# Designing a nanobody against a STAS domain-containing protein

The target is a STAS domain-containing protein from Paraconexibacter antarcticus.

Target sequence: MRPGEFRTDLEKFDARTHVLRCFGELDITSMLMCRQAVMQVTAPCLVLDLRELSFLDSSGIAVLLIAQRRHRGGRLATCVSPGGRVARILALAGLEPALGVSPSIAGALAALSPADGTPHPADLDLPPA

Starting nanobody, numbered sequentially along the chain: QVQLQESGGGLVQAGGSLRLSCAASGSISSNDMMGWYRQAPGKEREFVAGIFSDGYPFYADSVKGRFTISRDNAKNTVYLQMNSLKPEDTAVYYCAVLRLRRFFRRDPPGESYVYWGQGTQVTVSS

Predicted complex (target, then binder):
Amino acid sequence: MRPGEFRTDLEKFDARTHVLRCFGELDITSMLMCRQAVMQVTAPCLVLDLRELSFLDSSGIAVLLIAQRRHRGGRLATCVSPGGRVARILALAGLEPALGVSPSIAGALAALSPADGTPHPADLDLPPA
Amino acid sequence: QVQLQESGGGLVQAGGSLRLSCAASGSISSNDMMGWYRQAPGKEREFVAGIFSDGYPFYADSVKGRFTISRDNAKNTVYLQMNSLKPEDTAVYYCAVLRLRRFFRRDPPGESYVYWGQGTQVTVSS
Repeated sequence: MRPGEFRTDLEKFDARTHVLRCFGELDITSMLMCRQAVMQVTAPCLVLDLRELSFLDSSGIAVLLIAQRRHRGGRLATCVSPGGRVARILALAGLEPALGVSPSIAGALAALSPADGTPHPADLDLPPA
Repeated sequence: QVQLQESGGGLVQAGGSLRLSCAASGSISSNDMMGWYRQAPGKEREFVAGIFSDGYPFYADSVKGRFTISRDNAKNTVYLQMNSLKPEDTAVYYCAVLRLRRFFRRDPPGESYVYWGQGTQVTVSS
């Protein structure tokens, strides 16, 4: 696998929570793969681990917002490297509350609201290019 | 260099509606977010709504369902339709452009990551 190539890793942390790790560049060329990974999450709660993401643009943010809509109500948390560029862009865009931004996986897991069932189905539309 | 001009603010009674407009001049890329922020007296500036160049909107929880953001890329203009206004919506509303690609790529010197408008006052009386 080439360095910088976008990839994901889905961990089924427990029956109610999955962790989706994203690596590389999340942009127009990789957004479909990321969206597909989000759609495969069957747990009500999701942690997005973006600590290894090297690039994020508006196409990528649209996918993060799809994940937020599927896991609303405190059921989404997002882990970013403190002081990193992804953390800065999410703060400036005003997305920290909606994405439940945390500097660690442990903090992200602790911040999730309890939930059962499946993700919200209304967030299946792919953002336009 | 981007310059932003807001319009549409004013005084309205609770339950009323206003429509804000923000026209941007200068170079705006397909990776820029345009949005609205607001600042009430004695409070910090807070995010209200944003829209990406692909038209995907995002809202603060306090305004979701009441406010609608839209974007006309041909005119480099963003709109905020504000319905069911409440006194707590009283603030100066600022238009902003956030240049997302600059966080990951080098751009020419002298370019800013965020451009702000001068603001437009919205006052909601009870």

All structures here are computer models, and the effects on binding are estimates that no experiment has tested.

## The middle of CDR3

The nanobody variant p.Phe103Asp is an equivalent predicted binder to the starting design. Phe103, in CDR3, lies against target Ile89 and Leu92 and hydrogen-bonds through its backbone to target Arg85. The small, charged aspartate gives up these contacts and only grazes target Phe55. The contacts do not explain why this costs so little, and the starting design remains the parent sequence, the best so far, on which each new variant is built.

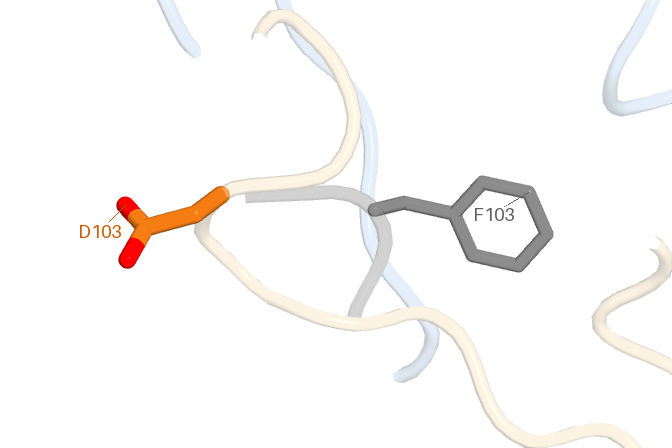
The p.Phe103Asp site with the old binder overlaid on the new pose, old side chain gray and new one orange; target residues, blue in these close-ups, are too distant to appear. Dashes in these pictures mark polar contacts in a single prediction; the description keeps to bonds found in a majority of the models.

Next door, p.Phe104Arg makes neither a better nor a poorer predicted binder. The phenylalanine ring touches target Ser54, Phe55, Leu56, Arg85 and Val86, whereas arginine finds no lasting partner. This broad contact apparently contributes less than its extent suggests. The parent sequence keeps Phe104.

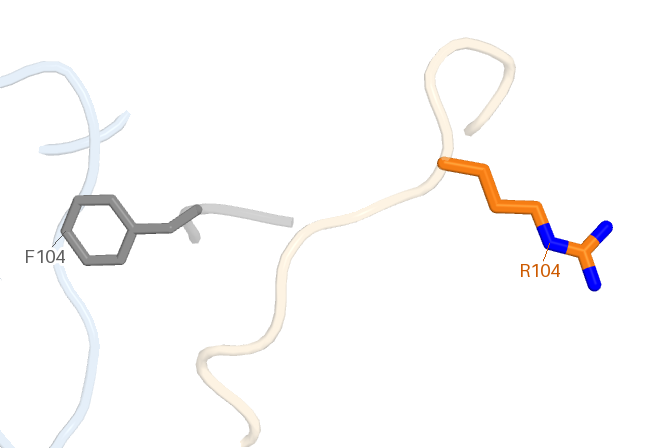
The p.Phe104Arg site, overlaid on the new pose, with no target residue near enough to draw.

## CDR2 and the return strand of CDR3

In CDR2, p.Phe52Leu gives a far better predicted binder. Phenylalanine meets target Ser58 and Ile61; leucine keeps both and adds Ala62 on the same helix. Elsewhere, nanobody Asn31 gains contact with target Asp57, and the backbones of nanobody Ser53 and Arg101 hydrogen-bond to target Ser58 and Arg85 respectively, although nanobody Leu100 loses target Ile61. A smaller, branched side chain probably lets the surfaces settle together more closely. This variant becomes the parent sequence.

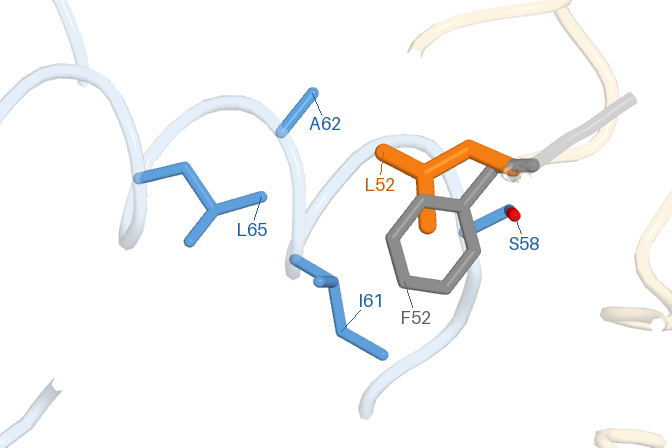
The p.Phe52Leu mutation beside target Ser58, Ile61, Ala62 and Leu65.

A better predicted binder results from p.Tyr56Phe, also in CDR2. Tyrosine rests on target Leu65 and Pro127. Without the hydroxyl, the ring also reaches Ala62 and Leu126, bridging the helix and the target's C-terminal tail. These partners are all nonpolar, which plausibly favors a ring with no polar group to bury. The mutation is carried forward.

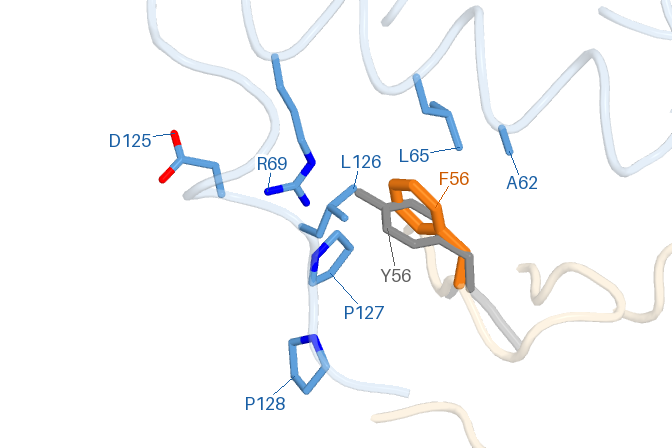
The p.Tyr56Phe mutation among target residues including Ala62, Leu65, Leu126 and Pro127.

With p.Tyr113Lys, late in CDR3, the nanobody is a poorer predicted binder. Tyrosine lies against target Arg88 and Leu92, but lysine holds no stable contact, and the hydrogen bonds from the backbones of nanobody Asn31 and Ser53 to target Ser58 disappear. Lysine may suffer both from lacking a flat surface and from bringing a positive charge near an arginine. Tyr113 stays.

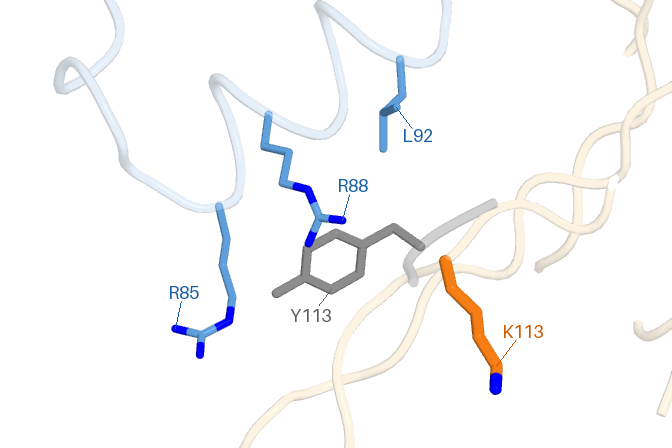
The p.Tyr113Lys mutation near target Arg85, Arg88 and Leu92.

The CDR2 variant p.Phe58Tyr is a better predicted binder. The ring keeps its contacts with target Leu65 and Leu95, and now also touches target Ala93 and hydrogen-bonds to its backbone. CDR3 adjusts as well: Leu100, Arg101 and Phe103 gain target Ser58, Phe55 and Arg88 respectively, while Arg102 loses its salt bridges to target Glu25 and Asp27. The likely advantage is that the added hydroxyl finds a partner while the ring preserves the nonpolar fit. Tyr58 joins Leu52 and Phe56 in the parent sequence.

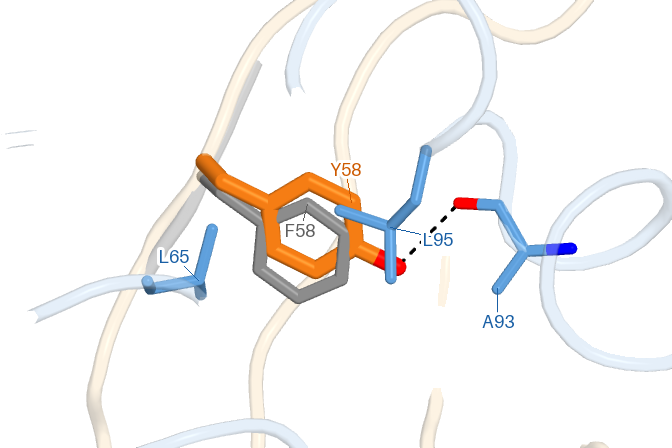
The p.Phe58Tyr mutation with target Leu65, Ala93 and Leu95.

## Along the CDR3 loop

Introducing p.Arg101Leu yields a poorer predicted binder. Arginine lies against target Phe55, which the shorter leucine scarcely reaches. The nanobody shifts, losing the hydrogen bonds from its Asn31 to target Asp57 and from its Phe103 backbone to target Arg85, although its Arg102 picks up target Phe55 and Asp27. Reach may matter more here than hydrophobicity, so a nonpolar partner does not automatically call for leucine. The mutation is discarded.

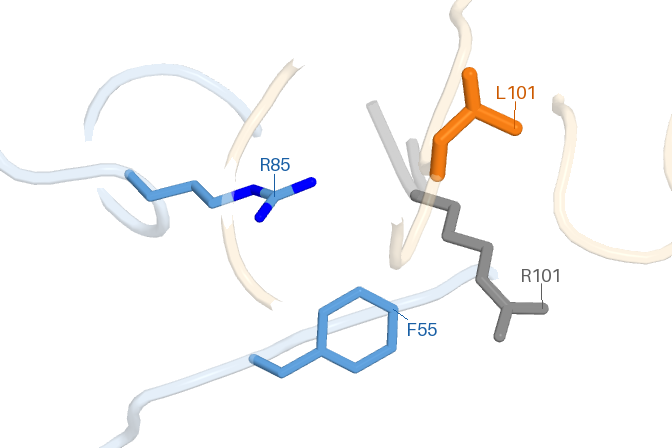
The p.Arg101Leu mutation near target Phe55 and Arg85.

The variant p.Ser112Pro is a comparable predicted binder to the parent sequence. Serine has no persistent contact, while proline meets target Ile89 and Leu92. The nanobody repositions, however: its Met33 gains target Ser58 and Ile61, but its Asn31, Leu100 and Arg101 each lose a contact. Gains and losses seem to cancel, and Ser112 is retained.

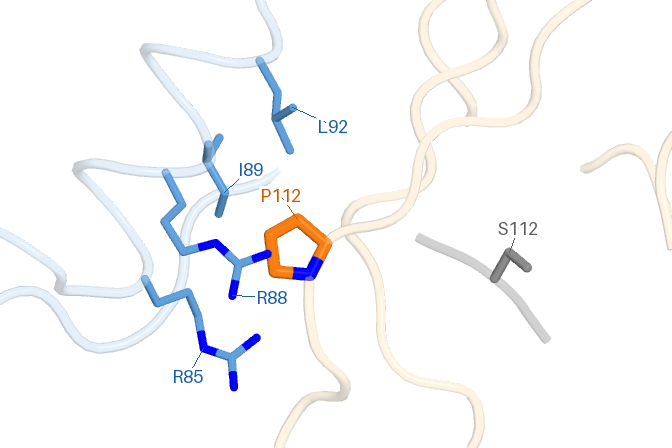
The p.Ser112Pro site, overlaid on the new pose, with target Arg85, Arg88, Ile89 and Leu92.

Near the end of CDR3, p.Val114Gln leaves an equally good predicted binder. Valine contacts target Leu92, and the polar glutamine only brushes it. Nanobody Phe103 also trades target Leu92 for Arg85. The valine contact appears to be peripheral, and the parent sequence is unchanged.

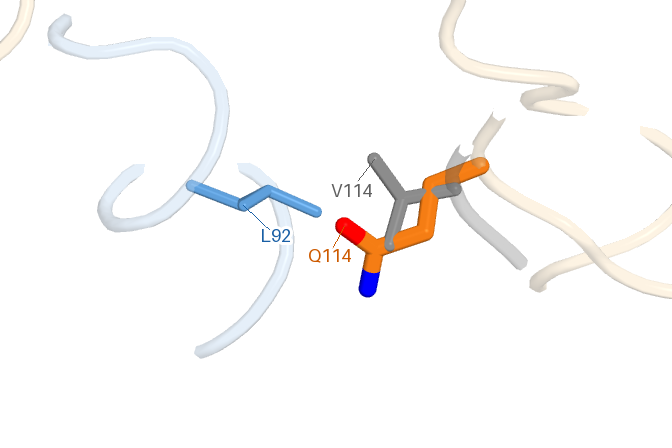
The p.Val114Gln mutation beside target Leu92.

## Side chains facing the target's helices

Back in CDR2, p.Leu52Tyr produces a far poorer predicted binder. Leucine touches target Ile61 and Ala62, but tyrosine keeps only Ile61. The binding orientation changes, nanobody Ser53 loses a hydrogen bond to target Ser58, and nanobody Phe56 parts from target Ala62 and Pro127. The ring seems too bulky for this site and probably displaces its neighbors. Leu52 stays.

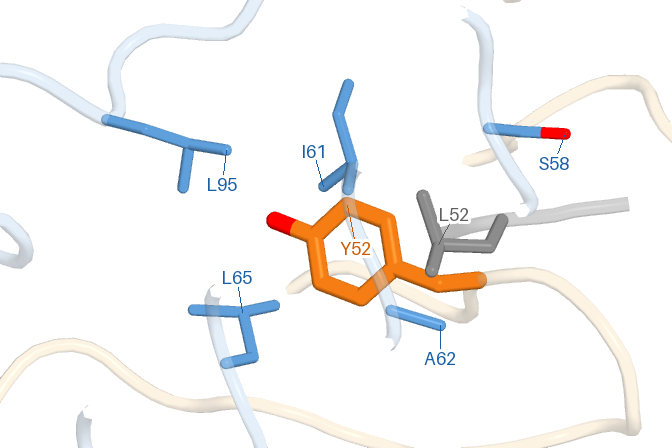
The p.Leu52Tyr mutation with target Ser58, Ile61, Ala62, Leu65 and Leu95.

The CDR3 variant p.Leu100Ile is a similar predicted binder to the parent sequence. Both isomers contact target Asp57 and Ile89, with isoleucine exchanging Ser58 for Phe55. Nanobody Arg102 regains its salt bridges to target Glu25 and Asp27, while nanobody Asn31 and Phe103 lose hydrogen bonds. The site appears to accept either branching pattern, and Leu100 is kept.

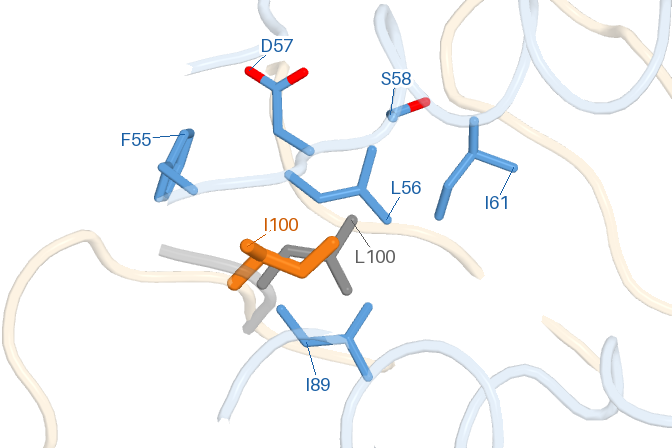
The p.Leu100Ile mutation among target Phe55, Leu56, Asp57, Ser58, Ile61 and Ile89.

A far poorer predicted binder comes from p.Tyr58Leu in CDR2. Of tyrosine's target partners, Leu65, Ala93 and Leu95, leucine retains only Leu65, and the hydrogen bond to the Ala93 backbone is gone. Taken with the phenylalanine comparison, this suggests that the ring is needed to span the two helices and that the hydroxyl adds a further anchor. The parent sequence keeps Tyr58.

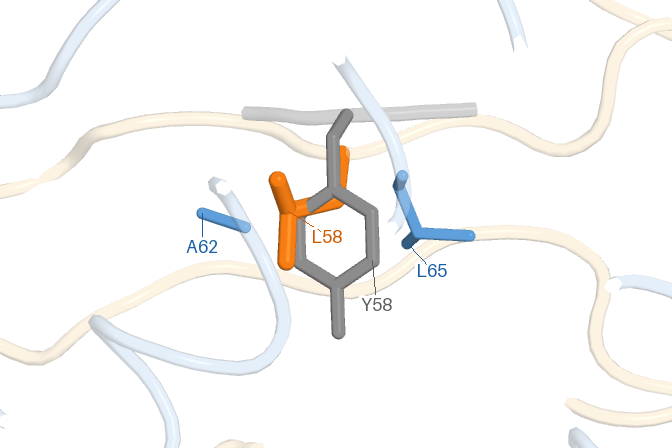
The p.Tyr58Leu site, overlaid on the new pose, with target Ala62 and Leu65.

Restoring the original CDR2 residue with p.Leu52Phe makes a far poorer predicted binder. The ring touches target Ser58 and Ile61 but gives up Ala62. As the nanobody moves, its Asn31 and Ser53 lose hydrogen bonds, its framework Phe47 leaves target Ala93, and its Lys64 approaches the like charge of target Arg69. Since phenylalanine and tyrosine both fare badly, the trouble is probably the ring itself and not the hydroxyl. The reversion is rejected.

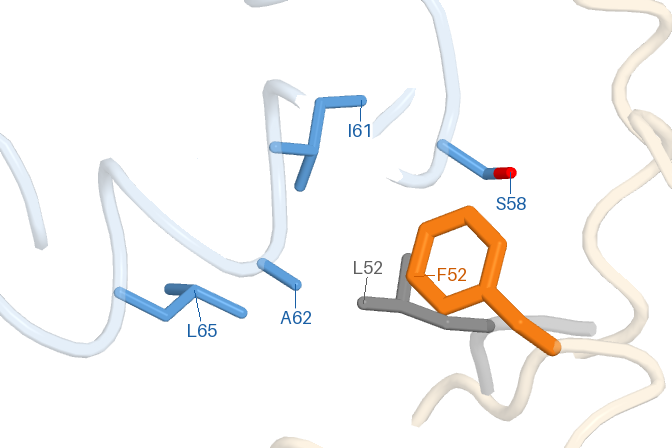
The p.Leu52Phe mutation beside target Ser58, Ile61, Ala62 and Leu65.

## The base and middle of CDR3

At the base of CDR3, p.Leu98Asp gives a far poorer predicted binder. Leucine sits against target Leu92 and Ala93. With aspartate, the model finds no reliable binding arrangement, so new contacts cannot be assigned. A plausible cause is the cost of stripping water from a carboxylate at a nonpolar surface. Leu98 remains.

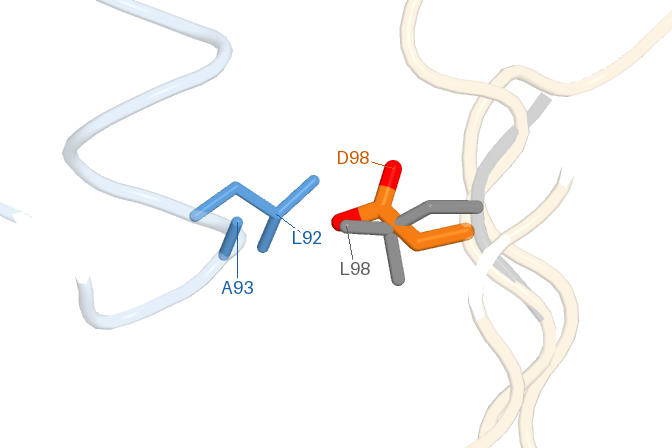
The p.Leu98Asp variant laid onto the parent sequence's pose, with target Leu92 and Ala93.

The variant p.Phe104Val is about as good a predicted binder as the parent sequence. Phenylalanine here touches target Ser54, Phe55, Leu56, Arg85, Val86 and Ile89, and valine holds on to none of them. New hydrogen bonds from the backbones of nanobody Asn31 and Arg101, to target Ser58 and Arg85 respectively, may compensate. As with arginine, the ring appears dispensable, but replacing it offers no advantage and Phe104 stays.

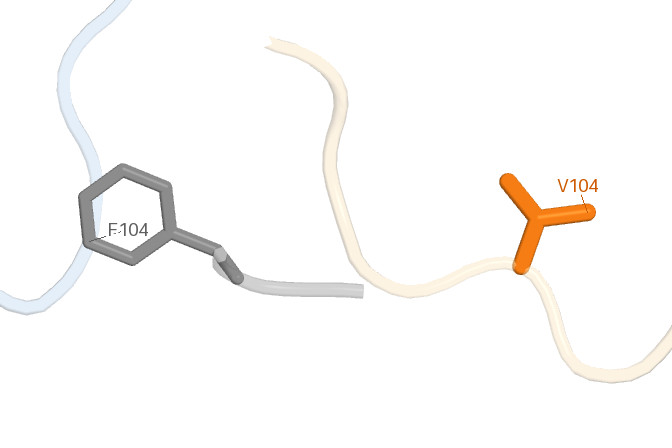
The p.Phe104Val site, overlaid on the new pose, with no target residue within drawing range.

With p.Leu98Ile, the nanobody is a poorer predicted binder. Isoleucine touches the same target residues as leucine, Leu92 and Ala93, so the local contacts do not explain the difference. Farther away, nanobody Asn31 loses its hydrogen bond to target Asp57 and nanobody Phe104 leaves target Ser54. Branching closer to the backbone may alter how the loop sits, implying that shape matters here as well as hydrophobicity. The mutation is not kept.

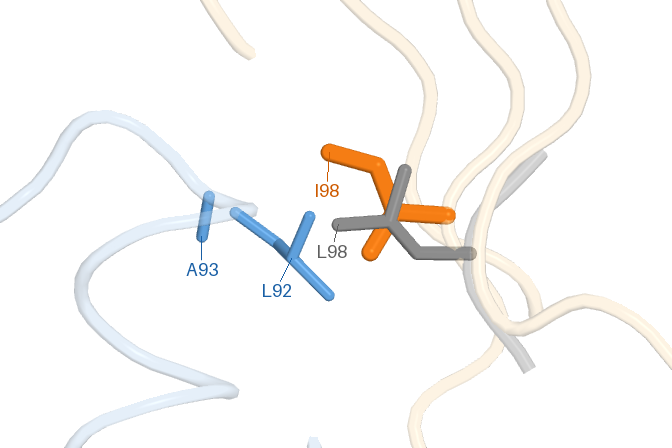
The p.Leu98Ile mutation against target Leu92 and Ala93.

The variant p.Phe103Ile is a poorer predicted binder. Phenylalanine contacts target Arg88, Ile89 and Leu92 and hydrogen-bonds through its backbone to Arg85; isoleucine merely rests against Arg85. The nanobody shifts, and its Asn31, Arg101 and Phe104 lose contacts, despite salt bridges gained by its Arg102. Because aspartate was tolerated here in the starting design, the ring's value may depend on the surrounding mutations, or isoleucine may fit particularly badly. Phe103 is retained.

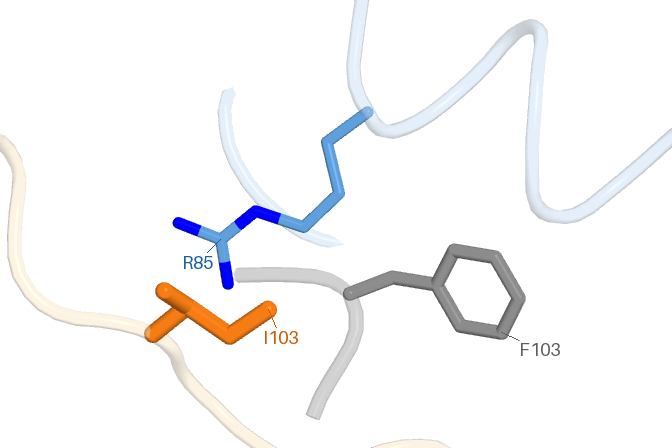
The p.Phe103Ile site, overlaid on the new pose, with target Arg85.

## The resulting interface

The best design carries p.Phe52Leu, p.Tyr56Phe and p.Phe58Tyr, all in CDR2. It is a far better predicted binder than the starting nanobody, and its interface is modeled with confidence.

Final sequence: QVQLQESGGGLVQAGGSLRLSCAASGSISSNDMMGWYRQAPGKEREFVAGILSDGFPYYADSVKGRFTISRDNAKNTVYLQMNSLKPEDTAVYYCAVLRLRRFFRRDPPGESYVYWGQGTQVTVSS

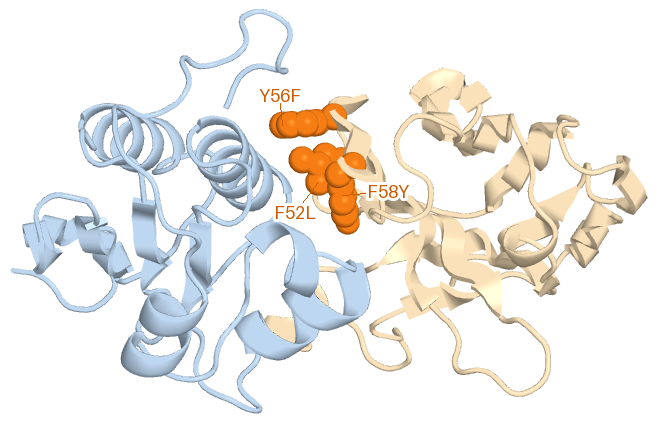
The whole final complex, with the target pale blue, the nanobody pale orange and the side chains that differ from the start as orange spheres.

The predictions favor a close fit to the largely nonpolar surface formed by target Ile61, Ala62, Leu65, Leu92, Ala93 and Leu95. On the nanobody, position 52 does best with leucine, and position 56 with a phenylalanine that reaches the target's tail. Position 58 favors tyrosine, which bridges the helices and hydrogen-bonds to the backbone of target Ala93. Position 98 favors leucine, even over its isomer.

Around this core, the models support keeping nanobody Arg101, Phe103 and Tyr113, while positions 100, 104, 112 and 114 tolerate the substitutions tried without gaining from them. The choices to avoid, by these predictions, are an aromatic ring at nanobody position 52, leucine in place of the ring at 58, and a negative charge at 98.